The target is the protein component of ribonuclease P from Dermabacteraceae, possibly one domain of it; this small basic protein partners the catalytic RNA that trims the leader from precursor tRNA.

Target: MIVHLAVLSSPEVKRIQEEPRVGFVVSKKVGNSVVRSRTKRRLREIMRARLDSLPAYASVIVRTRAGINEIDHDTLVGEVDSALASALRKLERRTAKKEGAQG

The site combines two surfaces. One is greasy: a strand running from Ala58 to Thr64, with Val25 beside it and the apolar face of a helix carrying Val80, Ala83, Leu84, Ala87 and Leu91. The other is positively charged, with Arg15, Lys40, Arg63, Lys90, Arg93 and Arg94 around the greasy part.

The binder is a 90-residue minibinder. In the starting model its first strand, Leu9 to Arg15, pairs with the target strand through backbone hydrogen bonds, while acidic side chains elsewhere face target arginines and lysines.

Starting binder: GDEDEDSLLEIFIVRPLVSPDKYPFAVVSGLEDEELGKDFSSAEEAEAFLSKLREKAGDNFDNFFDSIGEGDVSEELFDKMMNAIKKELQ

This is the structural model for those sequences.
């Protein structure tokens, strides 16, 4: 958590309860500035629809690889959902281990 | 190599405290073999870690987190910060 520690120390965190934040890293290998802006916009809309499913206090970073600009919307949604589910599962397993040890 | 290369994107989830008595630092990703993270026993230890990371990363630290809030993080800045985090956790 580099982002988590910053959130804990910032005045905004002390004032608000834990709204998740999403940042996008769109590689230059994805294409020119027009292609990258379109890719970011597509991903932003998909993630906006999923904000309610993100953990409290989380910072979520979506990093792209080459080729992502070439896929249709349904495939892109599938890629996002797969990656998000995998990351959330890892986080859930970490939390479950701690609950078991404390329980 | 197809496990890591099958995905067209990677999602990193960084989650702070789960409860008032825990100060976890974790970066998880579905593609990475290892979770990056550290659990601190106090807020003071967590703040000391953050302070040291800021010192080593310089302007990259604040720029990175400001970028996440703005929703657009440069690839160069992301790579620099992930490297800095990995070094500090070692």
């Amino acid at each position: 958590m580099i982002v988590h520690l910053a959130v804990l120390s910032s005045p905004e965190v002390k004032r608000i309860q834990e709204e998740p934040r999403v940042g996008f890293v769109v590689s230059k290998k994805v294409g020119n500035s027009v292609v990258r802006s379109r890719t970011k916009r597509r991903l932003r809309e998909i993630m906006r629809a999923r904000l309610d499913s993100l953990p409290a206090y989380a910072s979520v970073i979506v990093r792209t690889r080459a080729g992502i600009n070439e896929i249709d919307h349904d495939t892109l949604v599938g890629e996002v959902d797969s990656a998000l589910a995998s990351a959330l599962r890892k986080l859930e397993r970490r939390t479950a281990k701690k609950e078991g040890a404390q329980g | 190599g197809d496990e890591d290369e099958d995905s067209l994107l990677e999602i990193f989830i960084v989650r702070p405290l789960v409860s008032p008595d825990k100060y976890p630092f974790a970066v998880v990703s579905g593609l990475e073999d290892e979770e990056l993270g550290k659990d601190f026993s106090s807020a003071e230890e967590a703040e000391a870690f953050l302070s040291k990371l800021r010192e080593k990363a310089g302007d990259n630290f604040d720029n990175f987190f400001d970028s996440i809030g703005e929703g657009d993080v440069s690839e160069e800045l992301f790579d620099k910060m992930m490297n800095a985090i990995k070094k500090e956790l070692q």

Everything below, structures and outcomes alike, is computed, and nothing has been measured at the bench. Each mutant is compared with the best design so far, and its substitutions are kept only if the calculation prefers it; otherwise the next mutant goes back to that design.

The F65V + D72N mutant is expected to reduce affinity. Binder Phe65, on the second helix, has no steady target contact before or after the change to valine. Binder Asp72, in a loop, forms a salt bridge with target Lys40; asparagine keeps a hydrogen bond and some packing there but has no charge. Losing that charge attraction is a plausible reason, though the two substitutions are not separated.

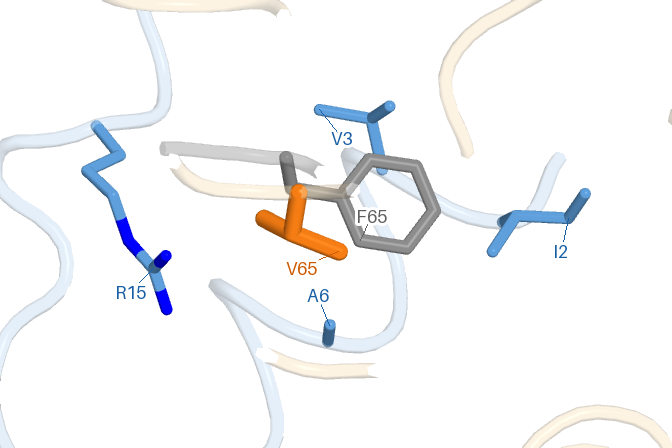
F65V on the binder, old side chain gray and new one orange, with target residues Ile2, Val3, Ala6 and Arg15 in blue. Dashes in these pictures mark polar contacts in a single prediction; only those that persist from model to model count as bonds in the text.

The F64H mutant is strongly disfavored by the calculation. Binder Phe64 sits on the second helix and packs against target Ile61 in the middle of the greasy strand. The model gives histidine no reliable placement, so its new contacts can't be read. A likely factor is that histidine is more polar than phenylalanine and suits an apolar neighbor less well.

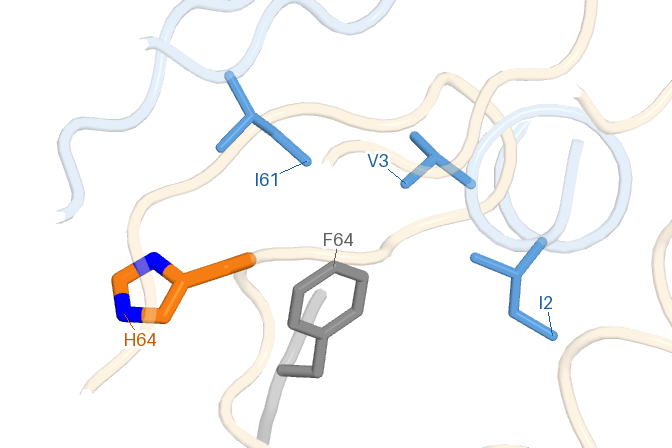
F64H laid onto the earlier design's pose, with target residues Ile2, Val3 and Ile61.

With F25Y + L53V, predicted affinity is lower. Binder Phe25, on the second strand, only grazes target Arg94, whereas Tyr25 packs on target Ala6. Binder position 53, on the first helix, has no steady target contact with either side chain. Binder Glu10 even gains a salt bridge with target Arg63, while binder Leu17 loses its packing on target Leu8. These contacts don't explain the drop.

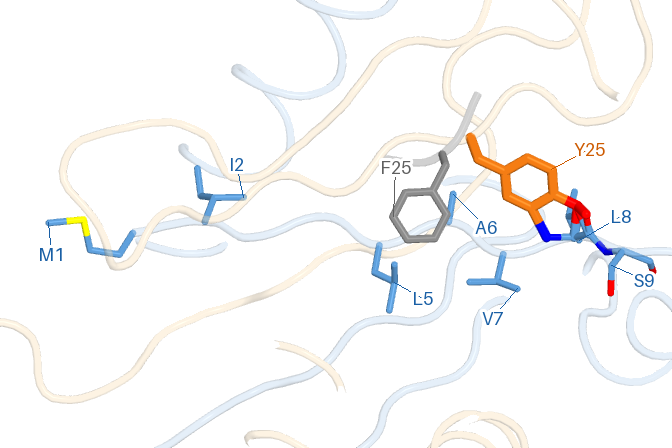
F25Y on the binder, with target residues including Ala6, Val7 and Leu8.

F25R is a different substitution at the same position, and it too is predicted to be harmful. Arginine makes no steady contact with the target, though binder Glu10 again gains its salt bridge with target Arg63. Adding positive charge near target Arg94 may hurt, but that can't be the whole story at position 25, because the uncharged tyrosine also came with a loss.

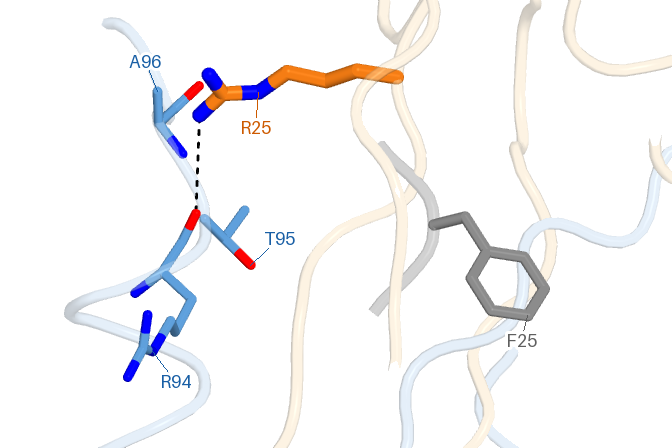
F25R, with the old binder laid onto the new pose and target residues Arg94, Thr95 and Ala96.

For the L9E + V73K mutant, the modelled interface deteriorates badly. Binder Leu9, on the first strand, packs on target Ile68, Glu79 and Val80. Binder Val73, in a loop, packs on target Val25 and pairs with target Phe24 through its backbone. Neither new side chain is placed reliably. Both substitutions put a charge where an apolar side chain had apolar neighbors, which probably costs affinity, but their shares are unknown.

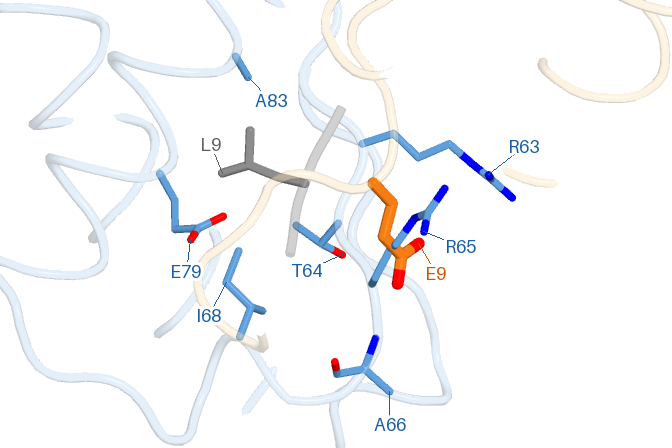
L9E laid onto the earlier design's pose, with target residues including Ile68, Glu79 and Ala83.

The D39Q + F64Y mutant is expected to reduce affinity by a large margin. Binder Asp39, on the third strand, holds a salt bridge with target Arg94; Gln39 merely brushes target Lys98. Tyr64 touches target Ile61 only lightly, where phenylalanine packed, and the whole binder shifts in the model. The lost charge pair is one plausible cause, but the pair of substitutions can't be untangled.

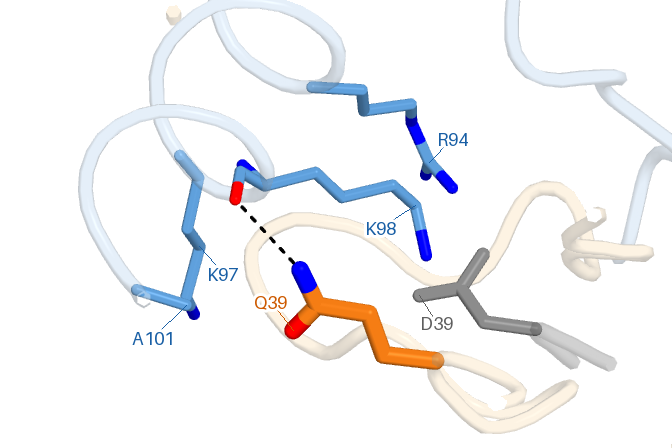
D39Q on the binder, with target residues Arg94, Lys97, Lys98 and Ala101.

S7Q is predicted to be harmless, leaving affinity about where it was. Binder position 7 lies in the loop before the first strand, and both serine and glutamine touch target Arg65 and Glu79 only slightly. Swapping one polar side chain for another at such a loose contact plausibly changes little. The mutant isn't adopted.

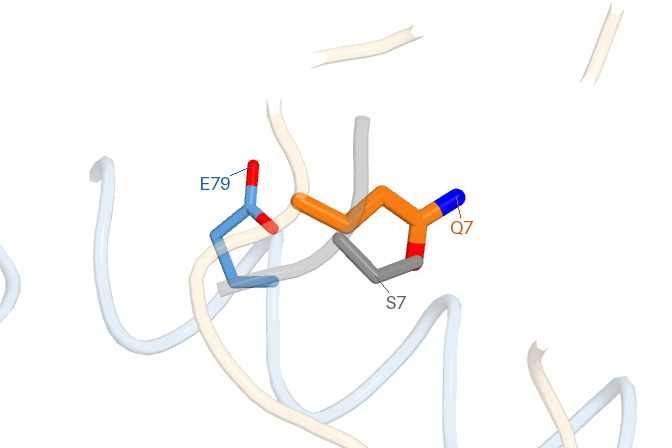
S7Q on the binder, with target residue Glu79.

The L8I + E75K mutant is disfavored by the calculation. Ile8, in the loop before the first strand, keeps its backbone pairing with target Arg65 and its packing on target Ile68 and Ile71. On the third helix, Glu75 has a salt bridge with target Arg63 and a hydrogen bond to target Ser27; Lys75 keeps only packing on target Val25. Putting a positive charge near an arginine is the likelier problem, though L8I isn't tested alone.

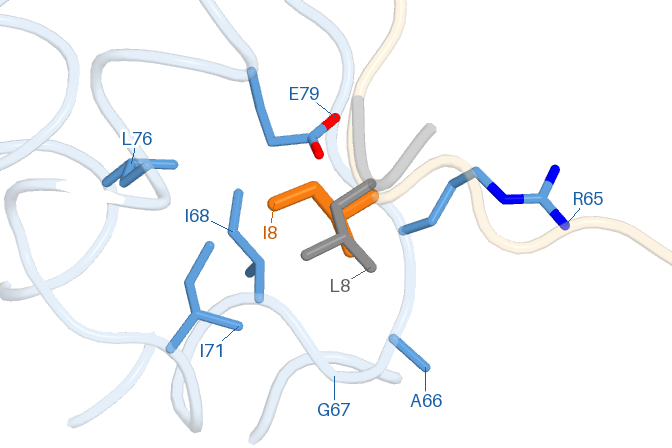
L8I on the binder, with target residues including Arg65, Ile68, Ile71 and Glu79.

F40M leaves predicted affinity essentially unchanged. Binder position 40, in a loop, has no steady contact with the target as phenylalanine or as methionine. With no direct role at the interface, a swap between two apolar side chains has little to disturb. The best design so far keeps its phenylalanine.

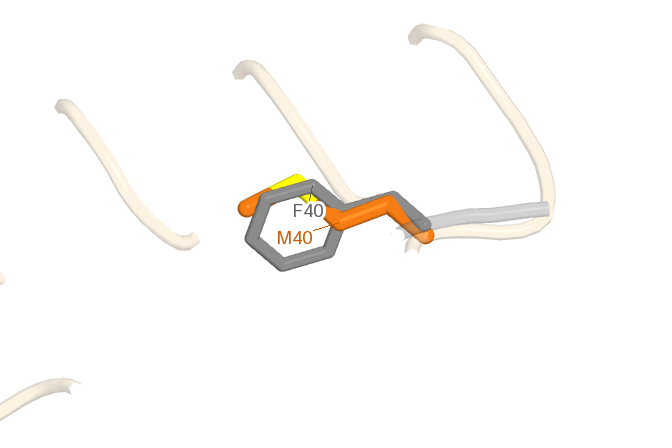
F40M, with the old binder laid onto the new pose and no target residue close enough to be drawn.

S7P returns to the loop before the first strand, and the calculation sees no real difference. Pro7 touches target Arg65 and Glu79 as lightly as serine does. Nearby, binder Leu8 gains packing on target Gly67 but loses its backbone hydrogen bond to target Glu79. Together with S7Q, this suggests that the side chain at position 7 matters little here.

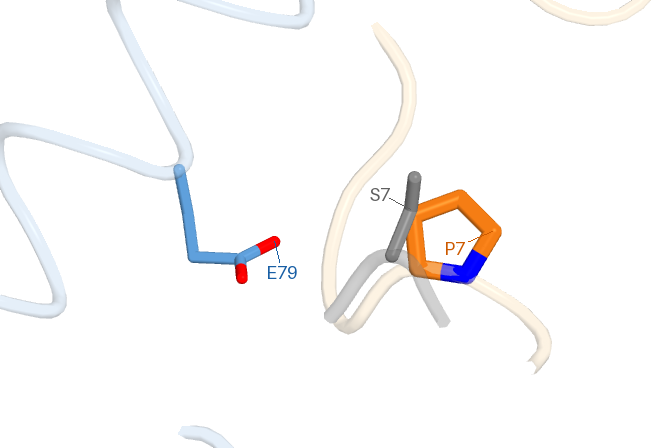
S7P on the binder, with target residue Glu79.

E10Q is also predicted to be neutral. Binder position 10 is on the first strand, and its listed contact is a backbone-to-backbone hydrogen bond with target Arg63, which glutamine retains. That may be why removing the side chain's negative charge costs so little, even though binder Leu8 loses its backbone hydrogen bond to target Glu79.

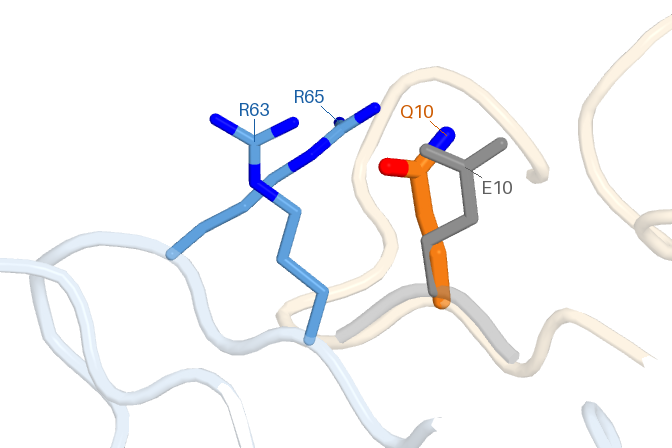
E10Q on the binder, with target residues Arg63 and Arg65.

K22N makes no meaningful difference to predicted affinity. Binder position 22 is in a loop and has no steady target contact with either residue. Elsewhere, binder Glu35 picks up packing on target Arg94, without a visible benefit in the ranking. The lysine stays.

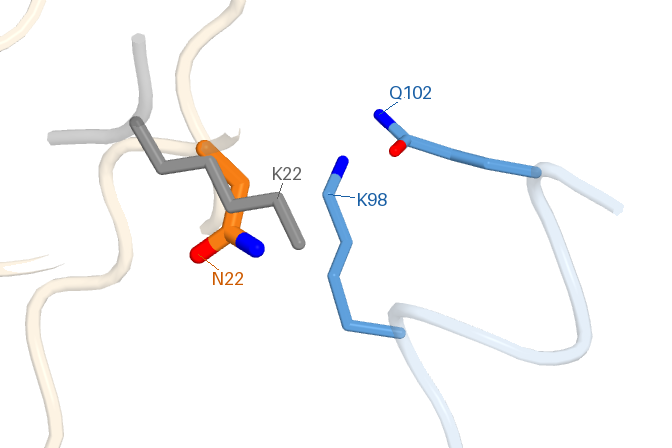
K22N on the binder, with target residues Lys98 and Gln102.

The I68H + I85L mutant is predicted to be very harmful. Binder Ile68, on the second helix, packs on target Ile61, while His68 only skims target Gln17 and Val22. Binder position 85, on the third helix, has no steady contact either way. The binder shifts in the model, and the salt bridge from binder Asp72 to target Lys40 disappears. Replacing an apolar side chain with a more polar one at position 68 is the probable weak point, though the substitutions were made together.

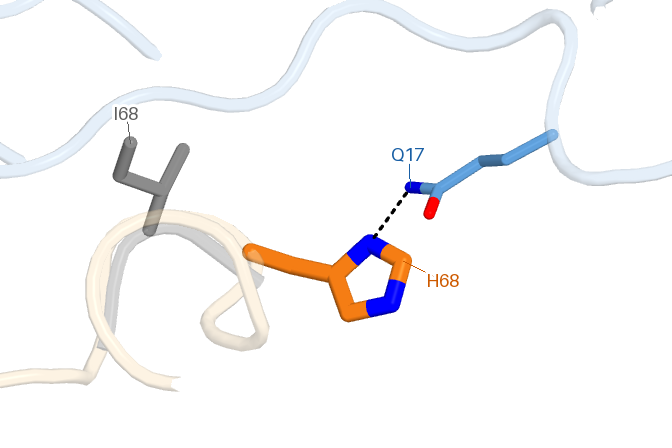
I68H, with the old binder laid onto the new pose and target residue Gln17.

The L8P + V14I mutant is expected to enhance affinity, and both substitutions are carried forward. Pro8 keeps the backbone pairing with target Arg65 and packs on target Ile68, Ile71 and Glu79, while losing a backbone hydrogen bond to Glu79. On the first strand, Ile14 keeps its backbone pairing with target Ser59 and now packs on target Ile61, where valine packed on target Val3. Isoleucine's extra bulk on a greasy surface may help, but neither substitution can claim the gain alone.

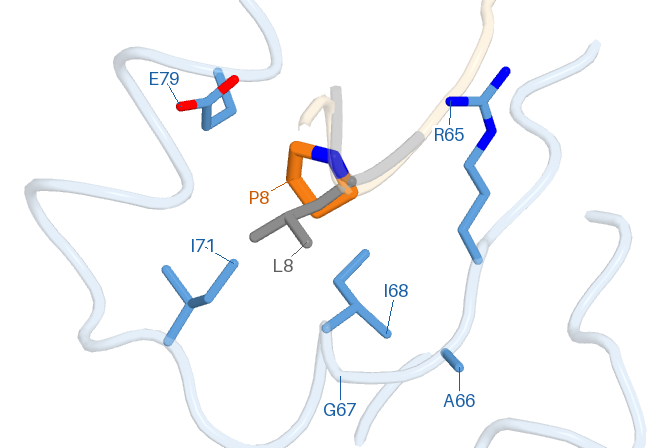
L8P on the binder, with target residues including Arg65, Ile68, Ile71 and Glu79.

A43R, made on this new best design so far, is predicted to be neutral. Binder position 43 is on the first helix, where alanine barely meets target Val7 and arginine barely meets target Val7 and Ser9. Binder Leu50 loses its packing on target Ile16. A long charged side chain that finds no firm partner plausibly adds nothing, and alanine is retained.

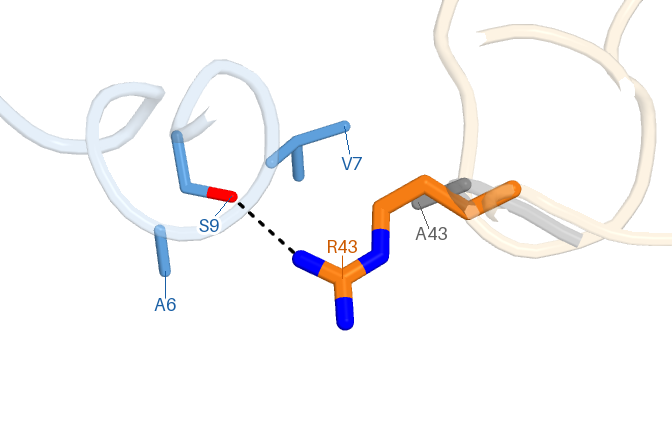
A43R on the binder, with target residues Ala6, Val7 and Ser9.

With G30S, predicted affinity is higher, and the substitution is carried forward. Binder Gly30, in the loop after the second strand, only grazes target Lys90. Ser30 packs on target Ala83, and its backbone hydrogen-bonds to target Ser86 and Lys90. Binder Ile13 also gains packing on target Leu91. The small side chain that glycine lacks probably helps fill this spot; the listed hydrogen bonds come from the backbone, not from the serine hydroxyl.

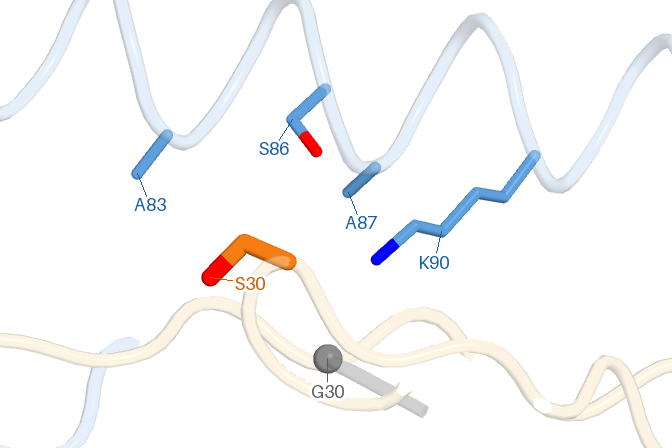
G30S on the binder, with target residues Ala83, Ser86, Ala87 and Lys90.

The V18P + A43R mutant is predicted to be harmful. Binder position 18, in a loop, barely reaches target Tyr57 as valine or proline, and Arg43 only brushes target Leu8. The visible losses are elsewhere: binder Ile13 from target Leu91, Arg15 from target Ala58, and Phe61 from target Glu12. A43R was neutral in the earlier background, which casts more suspicion on V18P without proving it. The direct contacts leave the cause open.

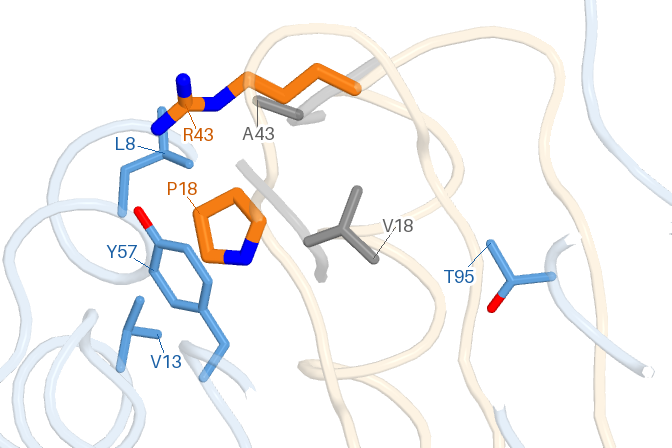
A43R and V18P on the binder, with target residues Leu8, Val13, Tyr57 and Thr95.

For I14V + S30P, the modelled interface deteriorates severely. Val14 keeps both the backbone pairing with target Ser59 and the packing on target Ile61. Pro30 keeps a backbone hydrogen bond to target Lys90 but loses the one to target Ser86 and the packing on target Ala83. Proline has no backbone N–H to offer, so S30P is the likelier culprit, although the two changes come together.

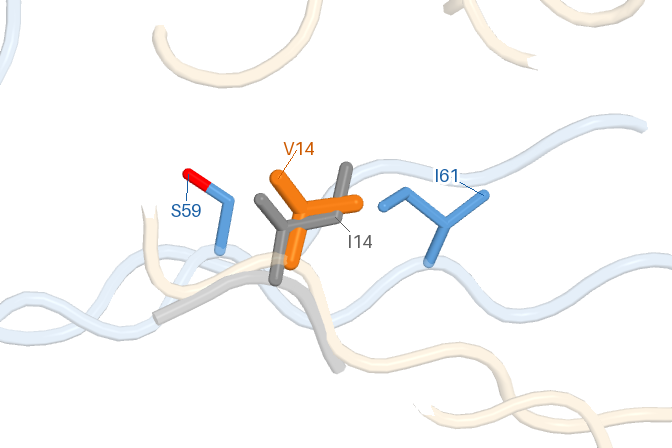
I14V on the binder, with target residues Ser59 and Ile61.

The E35D + L50N mutant is disfavored by the calculation. Binder Glu35, in a loop, packs on target Lys90, Arg93 and Arg94 and forms a salt bridge with Arg93. Asp35 only grazes Lys90 and Arg94. On the first helix, Leu50 packs on target Glu12, and Asn50 has no steady contact. Aspartate's shorter side chain may reach the basic patch less well, but the loss of leucine could contribute too.

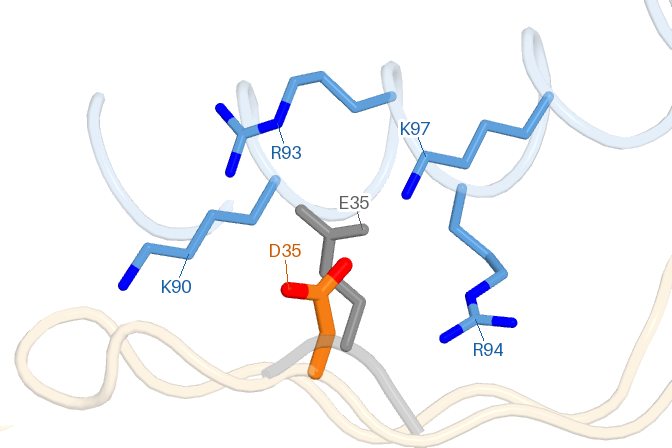
E35D on the binder, with target residues Lys90, Arg93, Arg94 and Lys97.

The overall best is therefore the starting binder with L8P + V14I + G30S, and its predicted affinity is far higher than that of the start.

Final binder: GDEDEDSPLEIFIIRPLVSPDKYPFAVVSSLEDEELGKDFSSAEEAEAFLSKLREKAGDNFDNFFDSIGEGDVSEELFDKMMNAIKKELQ

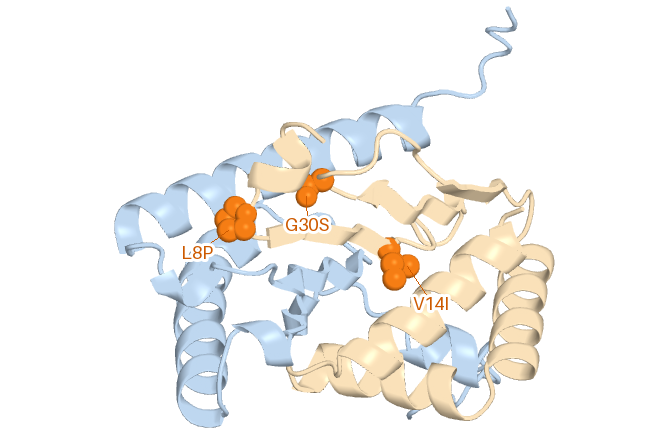
The whole final complex, target pale blue and binder pale orange, with the side chains that differ from the start as orange spheres.

So what does this target want from a binder, as far as the predictions go?

First, an apolar strand laid along its own. Binder Leu9, Ile11 and Ile13 cover the greasy strand and helix, while backbone pairing from positions 8, 10, 12 and 14 holds the edge. Isoleucine at 14 and proline at 8 are favored as a pair, not individually. On the second helix, the predictions favor keeping Phe64 and Ile68: histidine at 64 does badly by itself, and the other losses at these two positions come from paired changes.

Second, a small residue at position 30. Serine is favored over glycine in a direct comparison, and proline looks like a poor choice, though it was tried only alongside I14V.

Third, acidic side chains facing the basic patches: Glu35 toward Arg93, Asp39 toward Arg94, Asp72 toward Lys40, and Glu75 and Asp79 toward Arg63. Every mutant that alters position 35, 39, 72 or 75 is predicted to be worse, but each also carries a second substitution, so the pattern is suggestive, not proven. Asp79 was never varied.

What to avoid, then, is charge or extra polarity in the greasy center, and lysine where an acid faces an arginine. Phe25 is also best left alone, for reasons the contacts don't reveal. Positions 7, 10, 22 and 40 tolerate the changes tried, as does 43 when changed by itself, so they offer room to adjust other properties but little sign of better predicted binding.